A tryptophan sits at one end of the binding site on the ficolin-3-like protein of Pomacea canaliculata, near a short helix and a strand whose backbone is open to pairing. Here a 69-residue minibinder occupies that site. All structures and outcomes that follow are computed predictions, untested by experiment.

The target sequence: MRSLPCLVSGLSAIHELTYYTHWDLRVDIVDGRGERRYAEYGYWFLYGASNNYELLMYSYSGDAGDELGPSNRKEFSTYDRDPTGCVRARHSAWWYPDDCGRAYLNSPSASGNVWGDYSNLQFSEIKVRPDYSTLGLTPPPRRMEPRR

The starting binder: MYELSIKNDKNSKDPDSLTFTFEADAEEAEKVREKFGKIGGTLISDSVVNGIHHIEYRVPKENVPKLFQ

In silico complex, binder last:
């Protein structure tokens, strides 16, 4: 019997540790030439298994480009649930838009991680910290309206 | 939880692993140890500084699916 992919099980743990609020997201990358870039999102939230680990993020800033924007509101695709074919094409479980997007950071191969025009990444770090202004609040609703 | 980080570093001593780091209070730190120990994470460090638990697990990229068979 084939087991579930490990990132799905890791996402269950991450959801359980994070569901009670929303977070600030920071991504740091170092490209193949050694240059550091970053992306920040002032809102990050991960849904649980009943929503197929749908990902929300908003309020982009940084110099790496908003390459996770297309993954906003997407469910996590895995080898055994790959409706767009992107897991098979990219060899990475991820939150794919229909066209597979321009960013995925969960490749097993050294050259497989991509962020926009930056490939062959030497380093990536995904970091979340709670939004301190909302710490201790009830979990956000399944859908959130963007701030106006 | 104060912070959660996932690192992929080709220049580390173990480039075929993801490094998970956590900054948490004691209750959340216990949940981290339970969950990441059970998925086959290798505990790299576990310390307390000013009441904040700093925990690091390393999980091999190719070995993680085997832990849930």
């Amino acid at each position: 019997m084939r087991s579930l992919p490990c990132l799905v099980s890791g996402l269950s743990a991450i959801h359980e540790l994070t569901y009670y609020t929303h977070w600030d997201l920071r991504v740091d990358i170092v490209d193949g030439r050694g240059e550091r870039r970053y992306a920040e999102y002032g809102y990050w939230f991960l849904y649980g298994a009943s929503n197929n680990y749908e990902l929300l993020m908003y309020s982009y800033s940084g110099d790496a480009g908003d390459e996770l924007g297309p993954s906003n509101r997407k469910e996590f695709s895995t080898y055994d649930r790959d409706p767009t074919g992107c897991v098979r094409a990219r060899h990475s479980a991820w939150w794919y838009p229909d066209d597979c997007g321009r960013a995925y950071l969960n490749s097993p191969s050294a050259s497989g991680n991509v962020w926009g025009d930056y490939s062959n990444l030497q380093f990536s770090e995904i970091k979340v910290r709670p939004d301190y202004s909302t710490l201790g609040l009830t979990p956000p609703p399944r859908r959130m309206e963007p701030r106006r | 939880m104060y912070e959660l980080s996932i690192k992929n570093d080709k220049n580390s001593k173990d480039p075929d692993s993801l490094t998970f780091t956590f900054e948490a209070d004691a209750e959340e730190a216990e949940k981290v140890r339970e969950k990441f120990g059970k998925i086959g994470g290798t505990l790299i460090s576990d310390s307390v500084v000013n009441g904040i638990h700093h925990i690091e697990y390393r999980v091999p990229k190719e070995n993680v699916p085997k832990l849930f068979q």

The binder's first strand pairs with the target's, with backbone hydrogen bonds from L4, I6, N8 and K10 to target V128, I126, S124 and Q122. Its first helix leans on target A13, E16 and L17. Each candidate is made from the best design so far, called the template, and compared with it. Residues belong to the binder unless marked as the target's.

The first candidate carries K7→E, reversing the charge of a first-strand lysine that rests against target F123 and E125. Once this mutation is made, the binder is predicted to grip far more loosely than the template. No reliable bound arrangement emerges. A likely reason is repulsion between the new glutamate and target E125, where lysine offers a complementary charge. K7 stays.

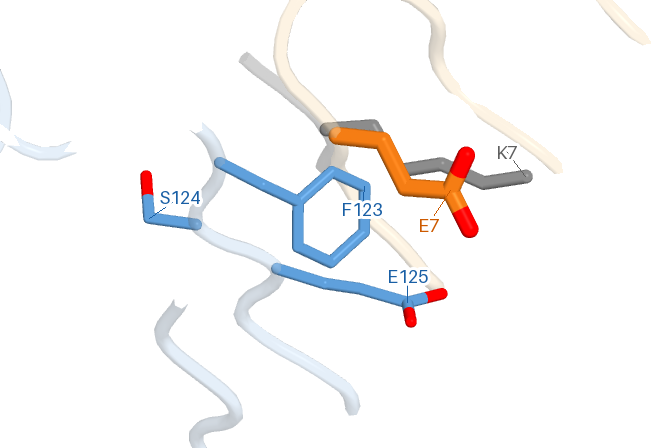
K7→E laid onto the template's pose near target F123, S124 and E125, with the old side chain gray, the new one orange and target residues blue. Each close-up shows one of several predicted models, with close polar atoms joined by dashes; the text goes by what most predictions agree on, which may be fewer bonds.

V32→I adds a carbon to a first-helix valine that touches target L17. In the modelled complex, this variant associates about as readily as the template. Isoleucine meets the same leucine, while L4 gains contact with target V128 and F22 with target L17. Either branched hydrophobic side chain seems adequate, and the template keeps valine.

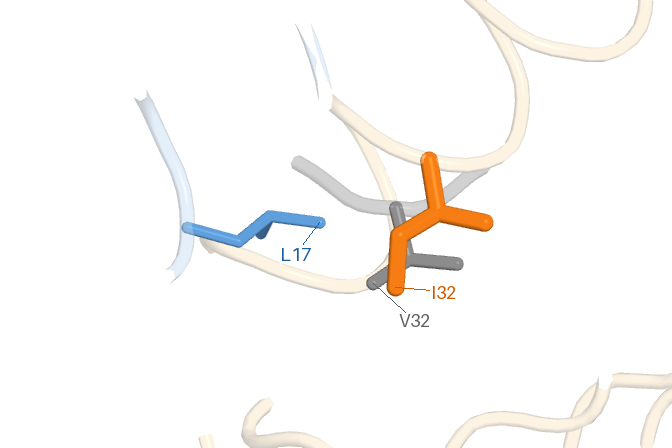
V32→I beside target L17.

The next candidate combines L67→F in the second helix with Q69→R at the tail. Neither original residue has a lasting contact with the target. The predicted verdict is a gain, and the pair enters the template. The new residues make no consistent contact in this model either, so the contacts leave the improvement unexplained, and this comparison cannot divide the credit between them.

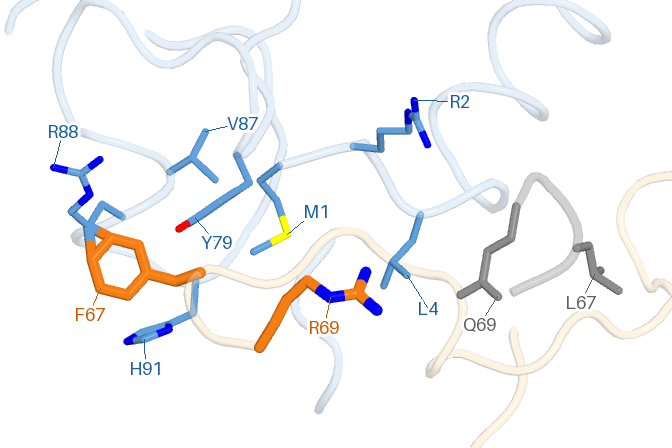
L67→F and Q69→R, with the old binder laid onto the new pose, shown with target Y79, V87, R88 and H91.

L4→Q puts a polar amide in place of a first-strand leucine that lies against target I14 and shares a backbone hydrogen bond with target V128. The binder with this mutation is expected to bind far less avidly than the template. Its placement on the target becomes uncertain. Glutamine could still pair through its backbone, so the probable cost is burying a polar group against a greasy surface. L4 is retained.

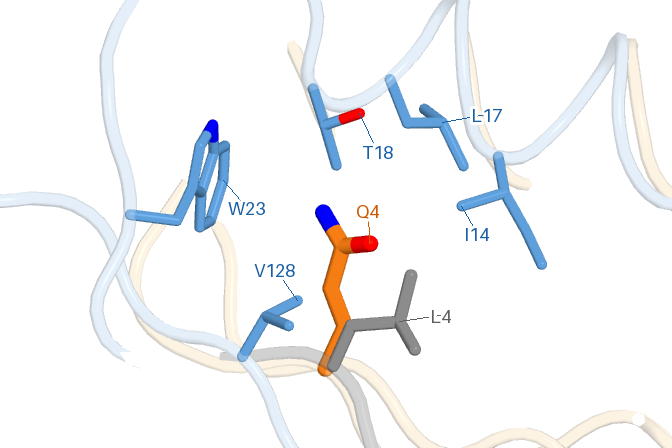
L4→Q among target I14, L17, T18, W23 and V128.

Y2→S removes an aromatic ring that meets target Y132 and P140 at the start of the first strand. With this change, the predicted grip is much looser than the template's. Serine only grazes target V128, R129, P130 and Y132, and a new hydrogen bond from the F68 backbone to target N106 does not compensate. Tyrosine stays, its broad face probably supplying packing that a small hydroxyl side chain cannot.

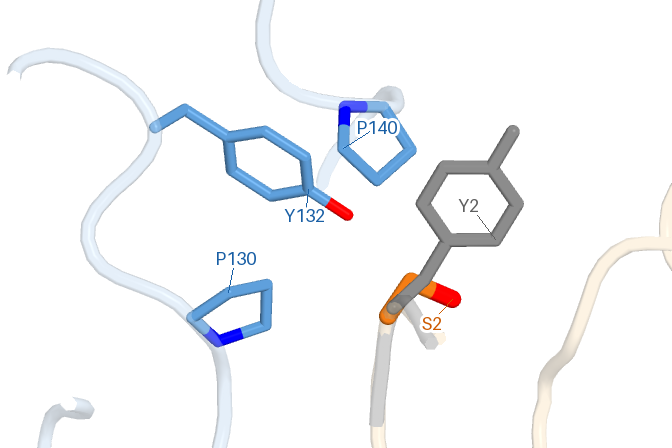
Y2→S near target P130, Y132 and P140.

On the second strand, L18→M replaces a leucine that just brushes target N106. The resulting variant is predicted to associate more readily than the template. Methionine settles against target N106, perhaps because its unbranched, flexible chain reaches farther. Elsewhere, N8 gains a hydrogen bond to the backbone of target L105, F22 meets target L17, and P65 meets target P108. M18 joins the template.

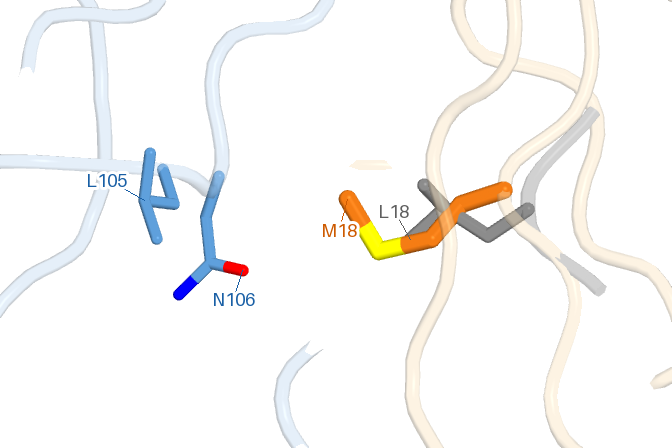
L18→M beside target L105 and N106.

F20→Y adds a hydroxyl to a second-strand ring in faint contact with target I14. The computed verdict is a loss. Tyrosine touches that isoleucine just as faintly, but other contacts rearrange: the F68 backbone bonds to target Y79, while Y2 leaves target Y132 and N8 loses its bond to target L105. The hydroxyl may be awkward in hydrophobic surroundings and shift how the binder sits. F20 remains.

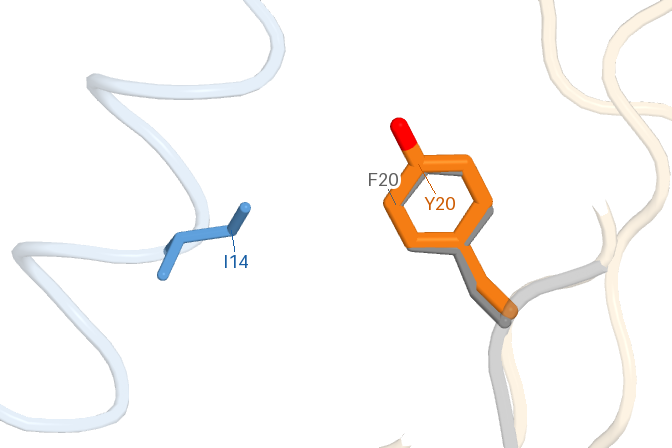
F20→Y near target I14.

F67→L restores the original leucine while leaving R69 in place. In the current template, phenylalanine lies against target G10 and also forms a backbone hydrogen bond with it. This candidate is expected to bind far less avidly. Leucine preserves the hydrogen bond but loses the packing, and several first-strand contacts disappear too. Glycine leaves the target's backbone exposed, and a flat ring plausibly covers it better than a branched chain. F67 therefore matters in its own right, and is kept.

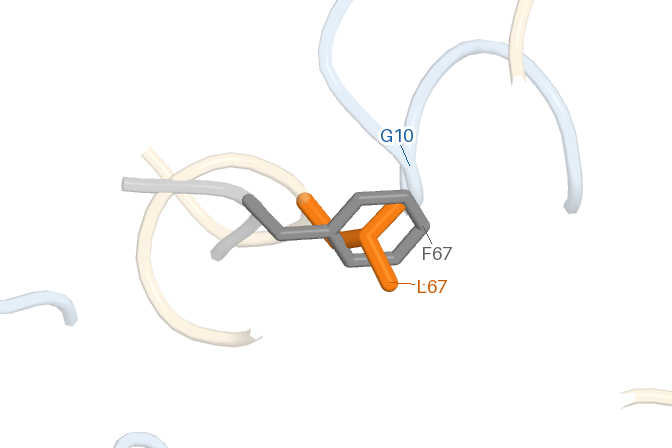
F67→L at target G10.

E3→L removes a first-strand glutamate that lies along target K127 and R129 and forms a salt bridge with the arginine, although the like charge of target E145 is close. Once leucine is in place, the modelled binder grips more loosely than the template. The pose shifts: L3 contacts target W23 and P130 and pairs with the backbone of target V128, while M1 loses its hold on target L17, Y20 and W23. Glutamate stays; its charge pairing may help keep the strand in register.

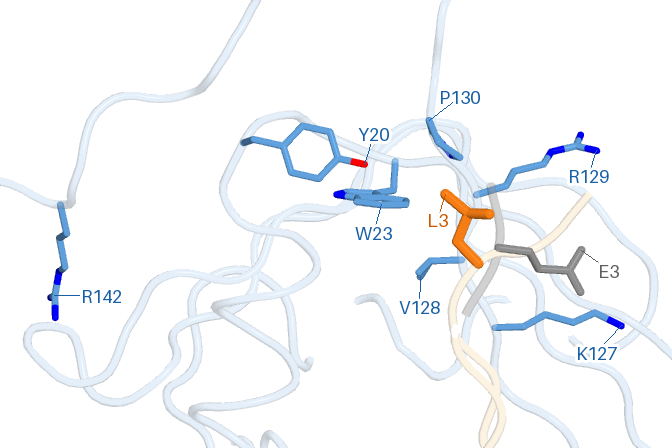
E3→L with target W23, K127, V128, R129 and P130.

R69→Q returns the tail to its starting residue. The arginine rests on target D80, and its backbone bonds to target S9. The glutamine variant is predicted to associate less readily than the template. Both contacts survive, though Y2 parts from target Y132 and N8 from target L105. Arginine may contribute a general attraction to the negative aspartate, even without a defined salt bridge. R69 is retained alongside F67.

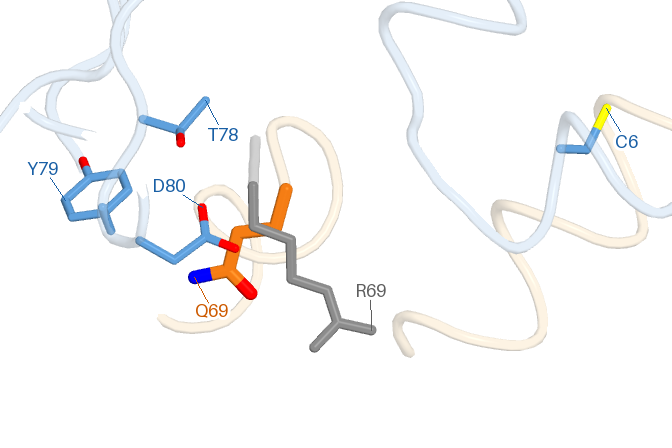
R69→Q near target C6, T78, Y79 and D80.

P65→F places a large ring in the second helix, where proline nestles against target Y79 and P108. The prediction comes out as a loss. Phenylalanine contacts target N106 instead, and the backbone bond between F67 and target G10 is among the interactions that vanish. Compact, rigid proline probably seats this helix in a way the bulkier residue cannot, and the template is unchanged.

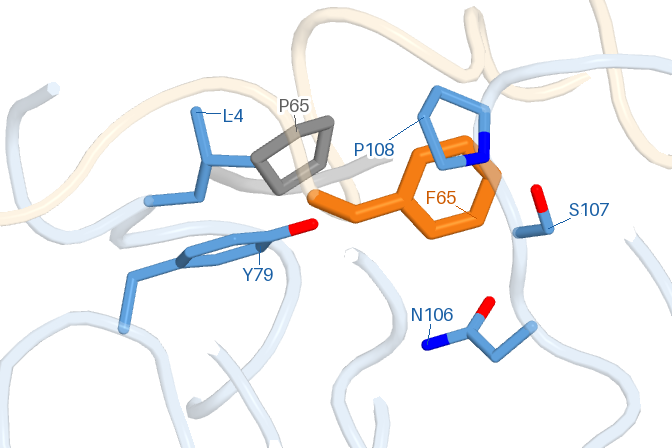
P65→F among target Y79, N106, S107 and P108.

N8→I exchanges an amide for a hydrocarbon in the first strand. Besides pairing backbone to backbone with target S124, asparagine makes hydrogen bonds to that serine and to the backbone of target L105. By prediction, this binder should bind less avidly than the template. Isoleucine keeps the strand pairing and touches target A110, but its side chain cannot form hydrogen bonds. The added packing seems a poor trade, so N8 stays.

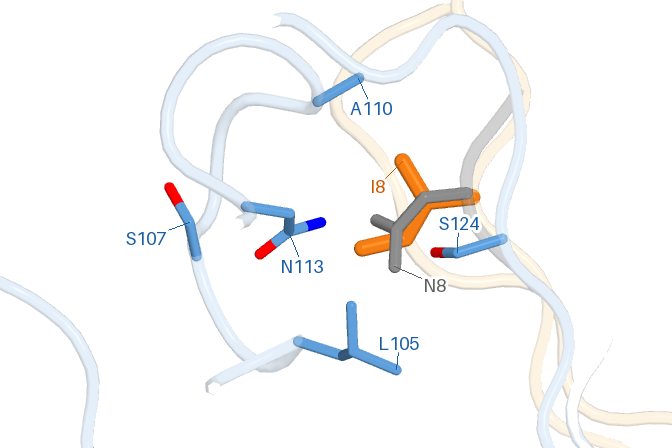
N8→I near target L105, A110 and S124.

V49→W greatly enlarges a third-strand residue with no regular target contact. With tryptophan there, the computed grip is far looser than the template's. The new ring finds no stable partner on the target either, while K10 loses its hydrogen bond to target N120 and P65 leaves target P108. Direct contacts do not explain so large a drop; the bulk may disturb the binder's own fold. The mutation is discarded.

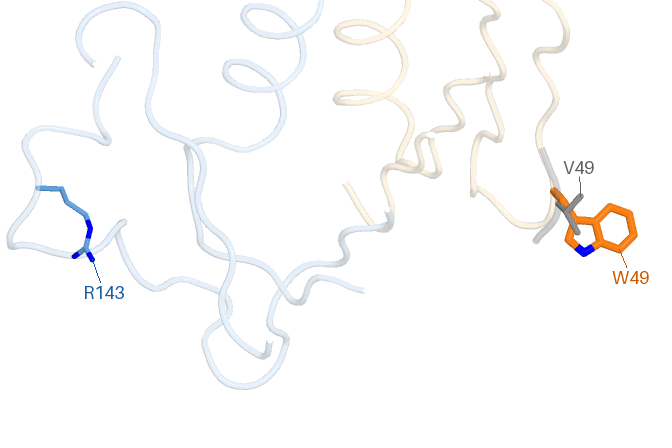
V49→W shown with target R143.

V64→L lengthens a second-helix side chain that skims target N106 and P108. In the model, this variant associates more readily than the template. Leucine still makes only glancing contact, now with target S107 as well, but L4 gains packing against target V128 and F68 against target G10. The benefit may be indirect, through better seating of the binder. L64 is carried forward.

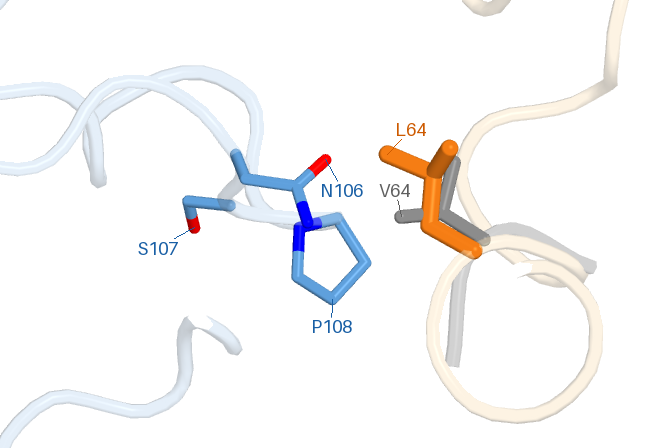
V64→L beside target N106, S107 and P108.

Y2→A trims the tyrosine lying against target Y132 and P140 to a methyl group. The predicted verdict is a large loss, and the binder finds no dependable position on the target. Polar serine and nonpolar alanine both fare badly here, which suggests that the missing ring is the shared problem. The template keeps Y2.

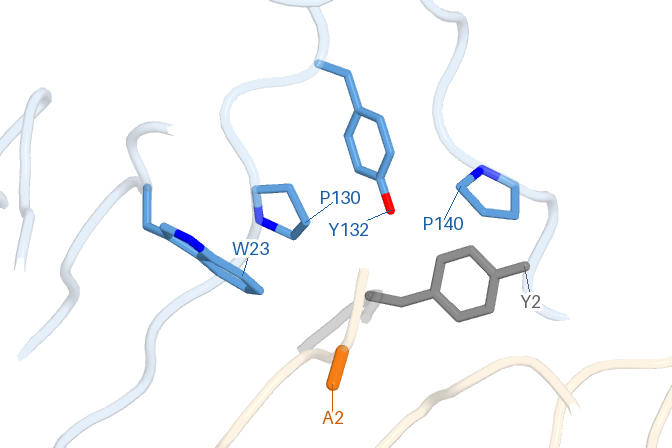
Y2→A with target W23, P130, Y132 and P140.

I39→L moves the branch point of a first-helix side chain that touches target V8 and S9. This binder is expected to bind about as avidly as the template. Leucine covers the same residues, although N8 loses a hydrogen bond to target S124. This target loop appears to accept either shape, and isoleucine remains.

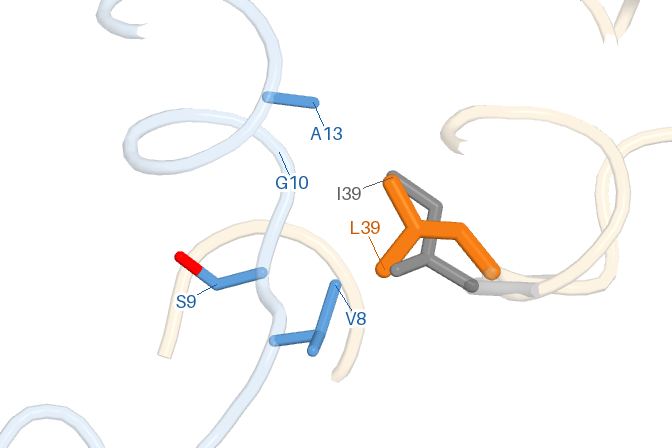
I39→L near target V8, S9, G10 and A13.

L64→E and F67→R together put charges into the second helix, where leucine lightly touches target N106, S107 and P108 and phenylalanine covers target G10 and bonds to its backbone. Once both mutations are made, the binder is predicted to grip far more loosely than the template. Glutamate meets target Y79 and hydrogen-bonds to target H91, while arginine has no lasting target contact. Losing the ring fits the earlier F67→L result, but the glutamate's share cannot be separated. Neither is kept.

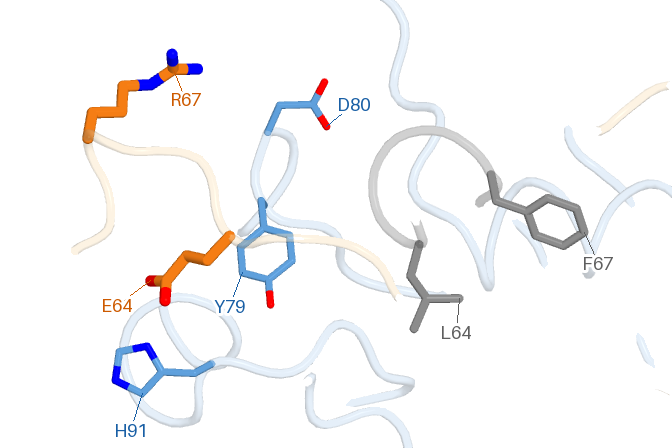
L64→E and F67→R, with the old binder laid onto the new pose, shown with target Y79, D80 and H91.

The best design overall carries L18→M, V64→L, L67→F and Q69→R. It is predicted to bind far better than the starting binder, with a confidently modelled interface.

Its sequence: MYELSIKNDKNSKDPDSMTFTFEADAEEAEKVREKFGKIGGTLISDSVVNGIHHIEYRVPKENLPKFFR

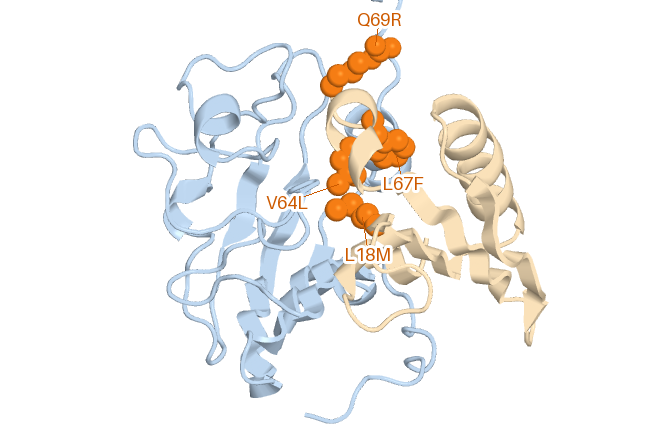
The final complex, with the target pale blue, the binder pale orange and the side chains that differ from the start as orange spheres.

For this target, the predictions favor a binder strand paired along target Q122 to V128, with side chains matched to each patch it passes. That means an aromatic ring at position 2 for target Y132 and P140, an acid at 3 beside target K127 and R129, and a hydrophobic residue at 4 for target I14 and V128. Farther along, they favor lysine at 7 near target E125 and a hydrogen-bonding amide at 8 for target L105 and S124.

Around that strand, the predictions favor methionine at 18 against target N106, leucine at 64, compact proline at 65, phenylalanine at 67 over target G10, and arginine at 69. Positions 32 and 39 tolerate the similar hydrophobic residues tried there. The changes to avoid are shrinking the ring at 2, replacing the ring at 67, making 4 polar or 7 acidic, trading the polar groups at 3 or 8 for hydrocarbon, adding a hydroxyl at 20, and putting large aromatics at 49 or 65.